Biochemist: The target is a cupin type-2 domain-containing protein: MVWGFFISVGILYIFVRQYYVMNLSDIPSKEIMPGYHGKLVHSENMSIAFWTVEEGAEVPEHSHMNEQIMHIRQGRFEFTLDGNTKIYEANDIVIIPPHSPHSGKALTPCKLIDVFSPVREAYR

The starting nanobody, numbered sequentially rather than by an antibody scheme, is: EVQLVESGGGLVQPGRSLTLSCAASGFPVSSYITGWYRQAPGKQRELVAAILGSMARYADSVKGRFTISRDNAKNSIYLQMNSLRPEDTALYYCAALDFVTGEQYWGQGTQVTVSS

Backbone model:
């Protein structure tokens, strides 16, 4: 009786662990917008996008209900948030509140990481 | 109401040129991913060209022959088609994608026929 319970719990843990493990190299890249190549991961409540952005690529001013955190991994990225424009560089992190107007332009080739909550449905 | 109206299609001989136009209303073309798709009889609809900001993309089959452009003041999108081939014969659609919501909008299409 006790033996069957422990074995079942162990097996369940192994399956759950394998289900939630990914490697970025196995995720296909998709050009979501001209010049924005993304590897996209969606969970129940969040999305993360790993962007490779071509020099000169733009995203026009927009807003969405999702809260967003943008991480600049590499390059120079001109970004406007609530009318305030700055040039962001490697290791800069920007918190974008829900419904906040924002726009961007890659001044060099860039690598960005965006995290969204809730899931960014338009990227599925 | 979002509306896309194509024009400029017709019958042309191989090797000739044609310009398609798409008049957009209900949204600024500068804020959407806009472009052209085509569908030949018995084939799936395929992307021809798309533009956002200054960045344009083309299907391999039309690179070097077709050019997409945008006029924000006229809220219009154009497709310059040079060196036309019989394989370019299709119904050409203007399209817009709202990258915030993922919604797609389509025109009624304009026919291009390339025949001797």
């Amino acid at each position: 009786m006790v033996w069957g319970f422990f074995i079942s719990v162990g097996i369940l843990y192994i399956f759950v662990r394998q289900y939630y493990v990914m490697n970025l190299s196995d995720i296909p890249s998709k050009e979501i917008m001209p010049g924005y190549h993304g590897k996209l991961v969606h969970s129940e409540n969040m999305s993360i996008a790993f962007w490779t952005v071509e020099e000169g690529a733009e995203v026009p001013e927009h807003s969405h209900m999702n809260e967003q955190i943008m991480h600049i991994r590499q390059g120079r990225f001109e970004f406007t948030l609530d009318g305030n424009t700055k040039i962001y560089e490697a290791n800069d992190i920007v918190i974008i509140p829900p419904h906040s107007p924002h726009s961007g332009k890659a001044l060099t080739p860039c690598k960005l990481i965006d995290v969204f909550s809730p899931v960014r449905e338009a990227y599925r | 109401e979002v509306q896309l109206v194509e024009s400029g299609g017709g019958l042309v001989q191989p090797g000739r040129s044609l310009t398609l136009s798409c008049a957009a209303s209900g949204f600024p073309v500068s804020s959407y991913i806009t472009g052209w798709y085509r569908q030949a009889p018995g084939k799936q609809r395929e992307l021809v060209a798309a533009i956002l900001g200054s960045m344009a993309r083309y299907a391999d089959s039309v690179k070097g022959r077709f050019t997409i452009s945008r006029d924000n003041a006229k809220n219009s999108i154009y497709l310059q088609m040079n060196s036309l081939r019989p394989e370019d014969t299709a119904l050409y659609y203007c399209a817009a994608l709202d990258f915030v919501t993922g919604e797609q909008y389509w025109g009624q299409g304009t026919q291009v026929t390339v025949s001797s």

Structural biologist: All structures and outcomes here come from computation, not from experiment.

Biochemist: The first trial puts tyrosine in place of the binder's Phe99, a CDR3 residue resting against target Met33, Val59, Pro60 and His62. Is that positive, negative or null for predicted affinity?

Structural biologist: Strongly negative, most likely. The variant has no reliable placement on the target. Tyrosine adds only a hydroxyl, so this largely nonpolar site may dislike the extra polarity or length.

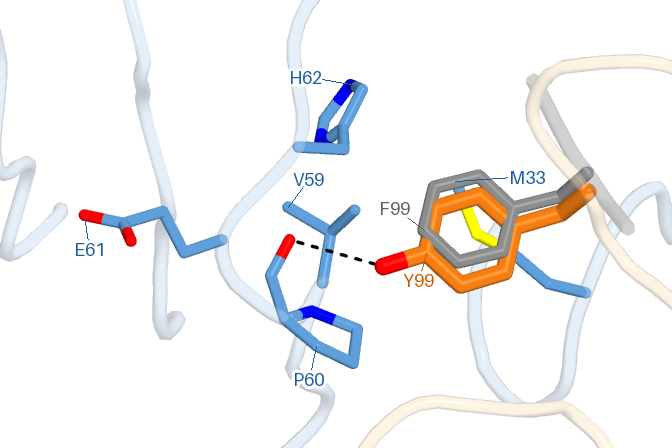
Tyrosine (orange) in place of binder Phe99 (gray), with target Met33, Val59, Pro60 and His62 in blue. Here and below, any dashes link polar atoms that lie close in one sampled model; the description keeps to bonds found in a majority of the models.

Biochemist: Might valine in place of that same Phe99 be expected to bind more poorly?

Structural biologist: Yes, much poorer binding is expected, and no convincing complex emerges. Valine is hydrophobic too, but probably too short to span the surface the ring covers.

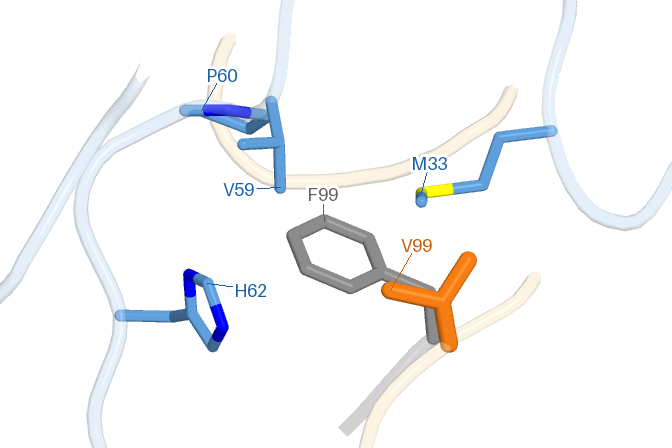
Valine in place of binder Phe99, overlaid on the parent's pose, with target Met33, Val59, Pro60 and His62.

Biochemist: In CDR2, Arg57 lies against target Glu31 and Pro34 and forms salt bridges to Glu31 and Glu54. What's the predicted effect of tyrosine in its place?

Structural biologist: Very negative. The binding geometry becomes uncertain, plausibly because a neutral ring cannot supply the charge those glutamates pair with.

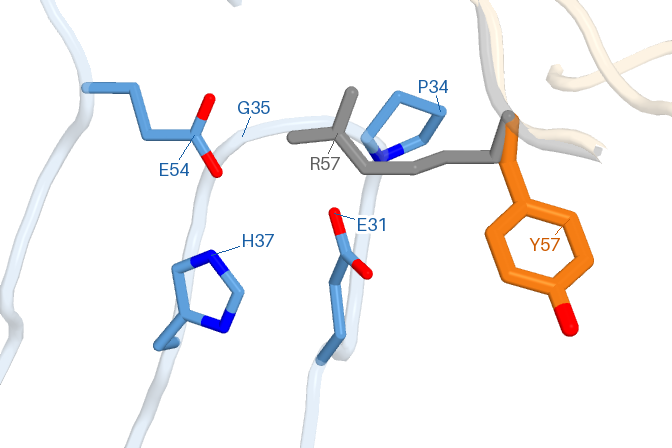
Tyrosine in place of binder Arg57, overlaid on the parent's pose, with target Glu31, Pro34 and Glu54.

Biochemist: Next come histidine in place of Gly53 and lysine in place of Ser54 in CDR2, with tyrosine in place of Val100 in CDR3. Both CDR2 residues graze target Glu58, and the serine also Gly56. The valine meets target His62, and its backbone hydrogen-bonds to Arg120. Would the binder hold on more firmly?

Structural biologist: No, far less firmly, by prediction. With no dependable structure and these replacements made together, I cannot assign the blame.

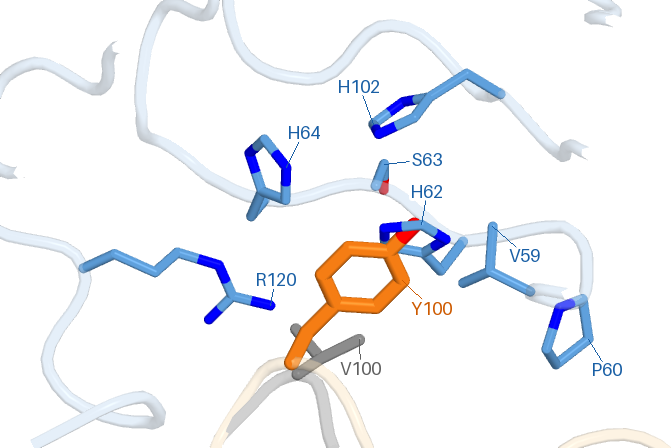
Tyrosine in place of binder Val100, overlaid on the parent's pose, with target His62, Ser63, His64 and Arg120.

Biochemist: Rate alanine in place of binder Arg57, the partner of target Glu31 and Glu54, for predicted affinity.

Structural biologist: Most likely a large negative. The nanobody again lacks a clear position. Tyrosine and alanine differ greatly in size, so their shared lack of positive charge is the likelier cause.

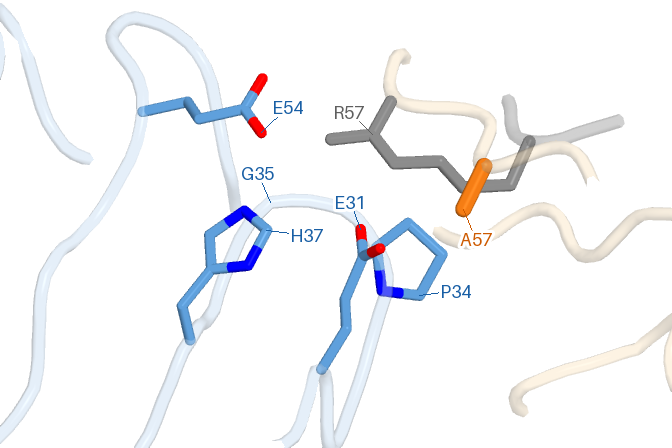
Alanine in place of binder Arg57, with target Glu31, Pro34 and Glu54.

Biochemist: Binder Ser54 only brushes target Gly56 and Glu58. Might leucine in its place weaken binding?

Structural biologist: Yes, poorer binding is expected. There is no trustworthy model of the leucine's contacts, and the serine's faint ones don't explain the loss.

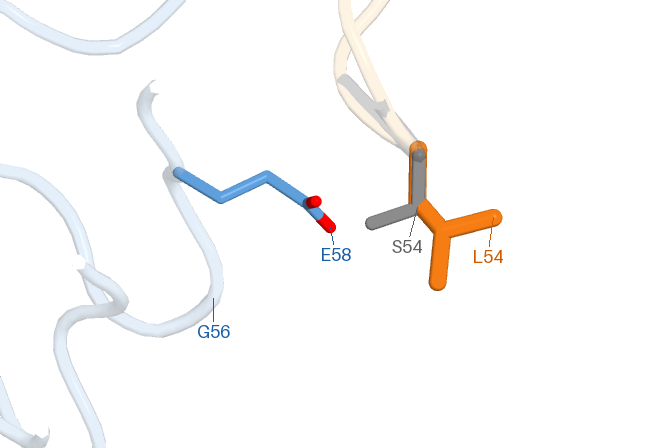
Leucine in place of binder Ser54, with target Gly56 and Glu58.

Biochemist: In CDR1, Ile33 sits against the target's Met33 and Pro34. What's the effect of tyrosine in its place?

Structural biologist: Sharply negative, in the prediction. No well-defined complex results, and I suspect the bulky, polar-tipped ring fits poorly against that hydrophobic patch.

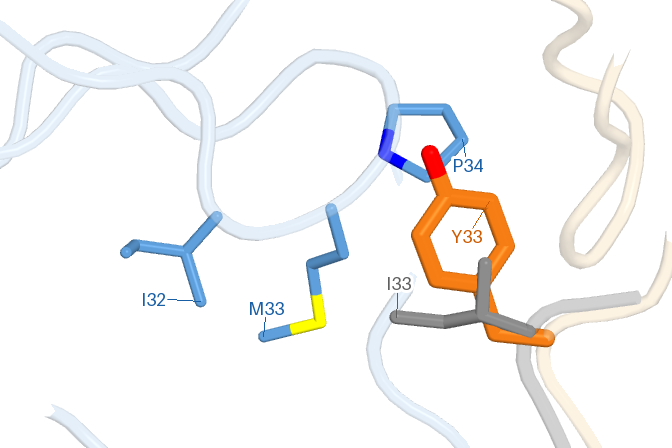
Tyrosine in place of binder Ile33, with target Ile32, Met33 and Pro34.

Biochemist: With methionine in place of Thr101, a CDR3 residue that skims target Ala122, would the binder hold on more firmly?

Structural biologist: No, it is predicted to hold less firmly. Methionine finds no lasting contact with the target, so its length apparently buys nothing, though the contacts alone hardly account for the decline.

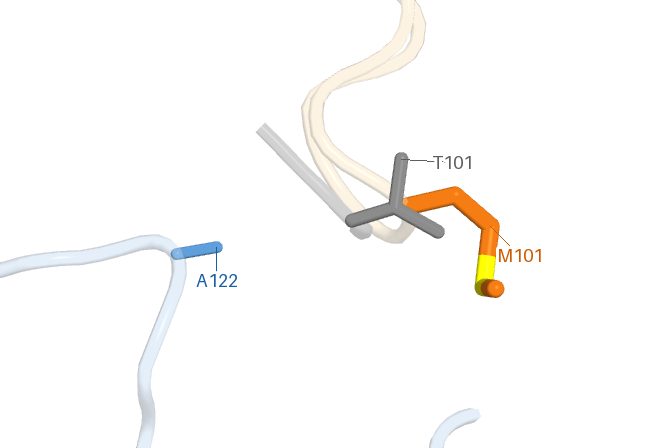
Methionine in place of binder Thr101, with target Ala122.

Biochemist: How do you rate phenylalanine in place of binder Gly53, which scarcely reaches target Glu58?

Structural biologist: Negative for predicted affinity, most likely. The ring does lie against target Glu58, Val59 and Pro60, but more contact need not mean a better fit. Its bulk may strain the loop or disturb neighboring packing.

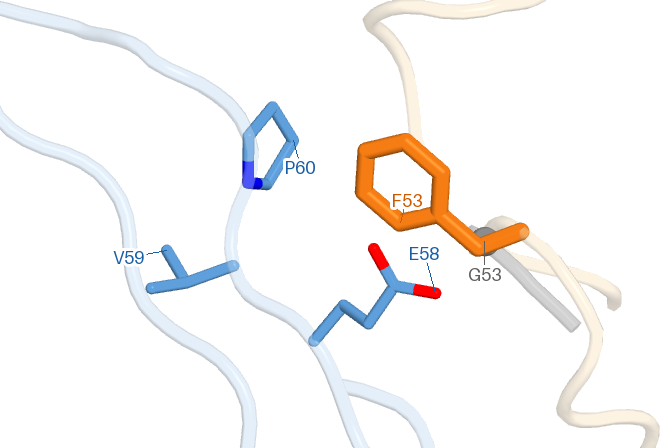
Phenylalanine in place of binder Gly53, with target Glu58, Val59 and Pro60.

Biochemist: Might alanine in place of that same Gly53 be expected to bind more poorly?

Structural biologist: No; it is expected to bind better. Alanine settles against target Glu58, and its methyl group probably fills a small gap without a ring's bulk. It may also steady the loop. Ala53 joins the parent sequence, against which each trial is compared.

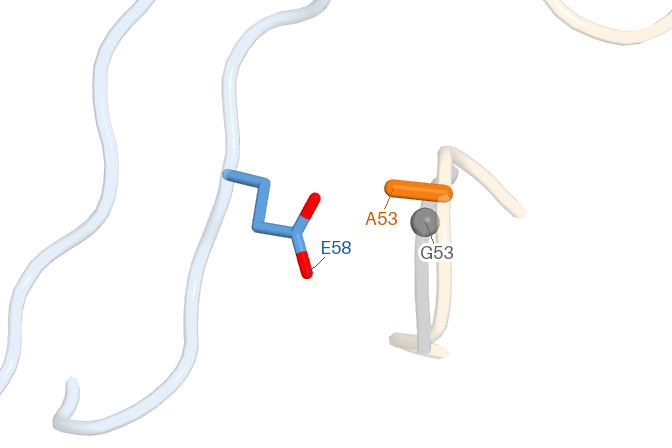
Alanine in place of binder Gly53, with target Glu58.

Biochemist: Now the binder takes phenylalanine in place of Ile33, methionine in place of Leu52 and methionine in place of Thr101. The isoleucine and the CDR2 leucine share target Met33 and Pro34, the leucine also reaches Pro60, and the threonine grazes Ala122. What's the predicted effect?

Structural biologist: Heavily negative, with no credible bound arrangement. An oversized ring at binder position 33 would echo the tyrosine result, and Met101 is unfavorable alone, but this trial cannot separate the contributions.

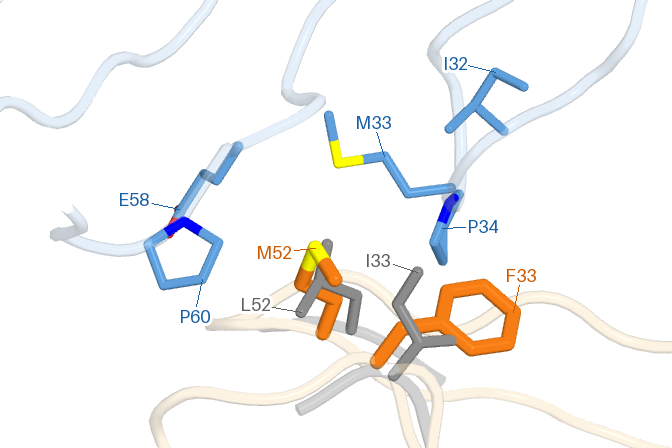
Methionine in place of binder Leu52 and phenylalanine in place of Ile33, with target Met33, Pro34 and Pro60.

Biochemist: With Ala53 present, binder Phe99 still covers target Met33, Val59, Pro60 and His62. Would tyrosine in its place give a firmer hold in this background?

Structural biologist: No, a weaker hold is predicted. This time the contacts can be read: tyrosine keeps target Met33, Val59 and His62 and the backbone hydrogen bond to Arg120, but trades packing against Pro60 for a hydrogen bond to its backbone. That bond may not repay the lost packing and the cost of stripping water from the hydroxyl.

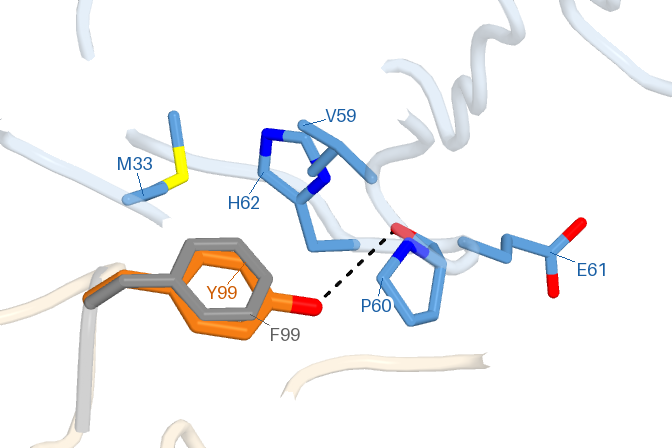
Tyrosine in place of binder Phe99, with target Met33, Val59, Pro60 and His62.

Biochemist: Rate lysine in place of binder Arg57, which bridges target Glu31 and Glu54: positive, negative or null?

Structural biologist: Positive for predicted affinity, most likely. Lysine keeps those salt bridges and the packing against target Glu31 and Pro34, supporting the idea that charge matters here. The unchanged contacts don't explain its advantage over arginine. The parent sequence now carries Ala53 and Lys57.

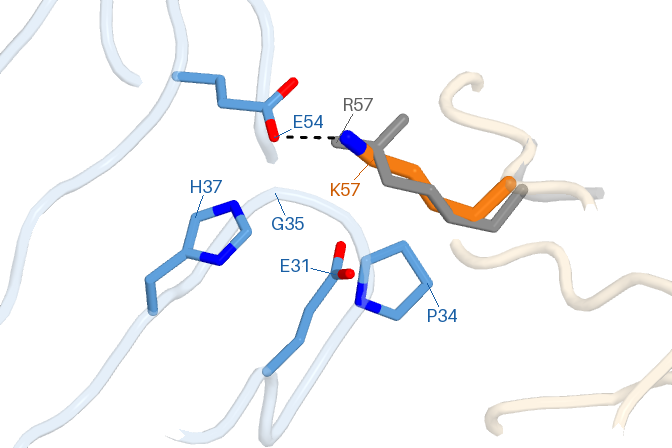
Lysine in place of binder Arg57, with target Glu31, Pro34 and Glu54.

Biochemist: Consider valine in place of Thr34 in CDR1, with serine in place of Met55 and arginine in place of Lys57 in CDR2. The threonine has no consistent target contact, the methionine leans on target Pro34, Glu54 and Ala57, and the lysine makes those salt bridges. Might this variant bind more poorly?

Structural biologist: Yes, far poorer binding is expected, and its position on the target is unresolved. Restoring arginine undoes a gain, and serine probably gives up methionine's packing, but no replacement is tested alone here.

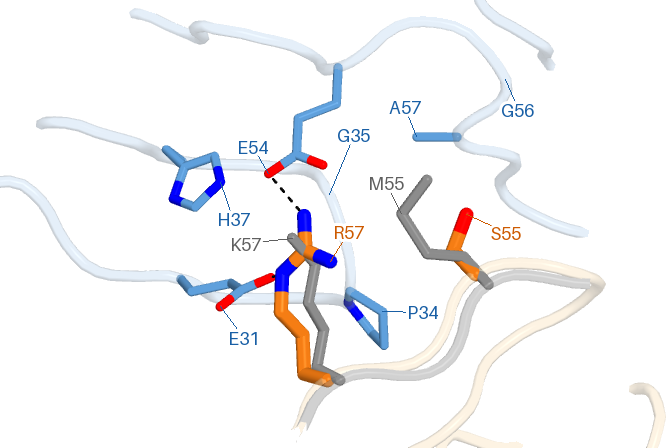
Arginine in place of binder Lys57 and serine in place of Met55, with target Glu31, Pro34, Glu54 and Ala57.

Biochemist: Next the binder takes valine in place of Ile33, plus phenylalanine in place of Leu97 and arginine in place of Gln104 in CDR3. Only the isoleucine has steady target contacts, with Met33 and Pro34. What's the predicted effect?

Structural biologist: Positive. Valine keeps those contacts, phenylalanine lightly touches target Ile32 and Ala122, and arginine makes no persistent contact. The hydrophobic fit may improve, but no single replacement can take the credit. All three enter the parent sequence.

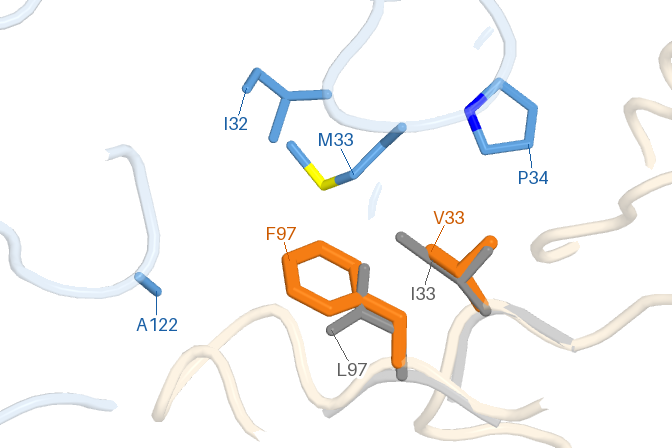
Valine in place of binder Ile33 and phenylalanine in place of Leu97, with target Ile32, Met33, Pro34 and Ala122.

Biochemist: With serine in place of Ala50, a CDR2 residue just brushing target Pro34, would the binder hold on more firmly?

Structural biologist: No, about as firmly as before, by prediction. Serine makes the same glancing contact, and its hydroxyl seems to add little. The parent sequence keeps Ala50.

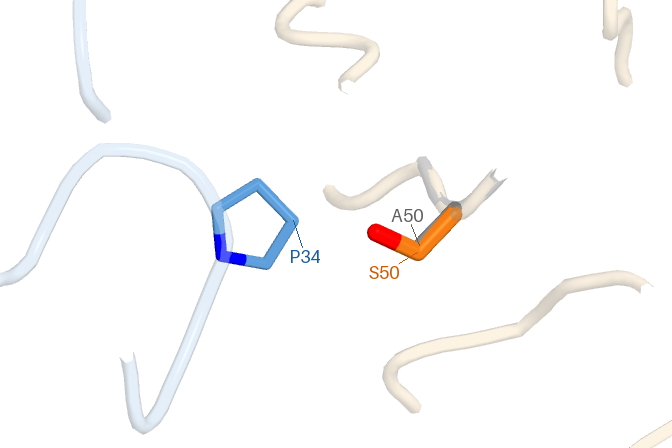
Serine in place of binder Ala50, with target Pro34.

Biochemist: Which design comes out best overall?

Structural biologist: The one carrying Val33, Ala53, Lys57, Phe97 and Arg104. Its interface is modelled with confidence, and it is predicted to bind far better than the starting nanobody: EVQLVESGGGLVQPGRSLTLSCAASGFPVSSYVTGWYRQAPGKQRELVAAILASMAKYADSVKGRFTISRDNAKNSIYLQMNSLRPEDTALYYCAAFDFVTGERYWGQGTQVTVSS

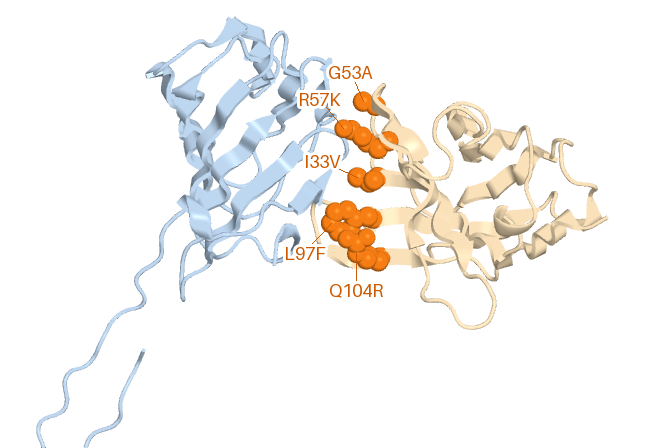
The final complex, with the target pale blue, the binder pale orange and side chains that differ from the start as orange spheres.

Biochemist: So what does this target want from a binder?

Structural biologist: The predictions favor closely fitted hydrophobic packing beside a positive charge. Binder position 99 prefers phenylalanine over target Met33, Val59, Pro60 and His62. Binder position 57 needs a cation, preferably lysine, for target Glu31 and Glu54. A compact aliphatic residue at binder position 33 suits target Met33 and Pro34, while alanine at binder position 53 fits against target Glu58.

The favored design also keeps Leu52 and Met55 around target Pro34, Val100 against target His62, and backbone hydrogen bonds from Phe99 and Val100 to target Arg120. Binder positions 52, 55, 97, 100 and 104 change only in combinations, so their individual preferences remain uncertain.

On the binder, the predictions disfavor tyrosine or valine at 99, neutral residues at 57, aromatic rings at 33 or 53, leucine at 54 and methionine at 101.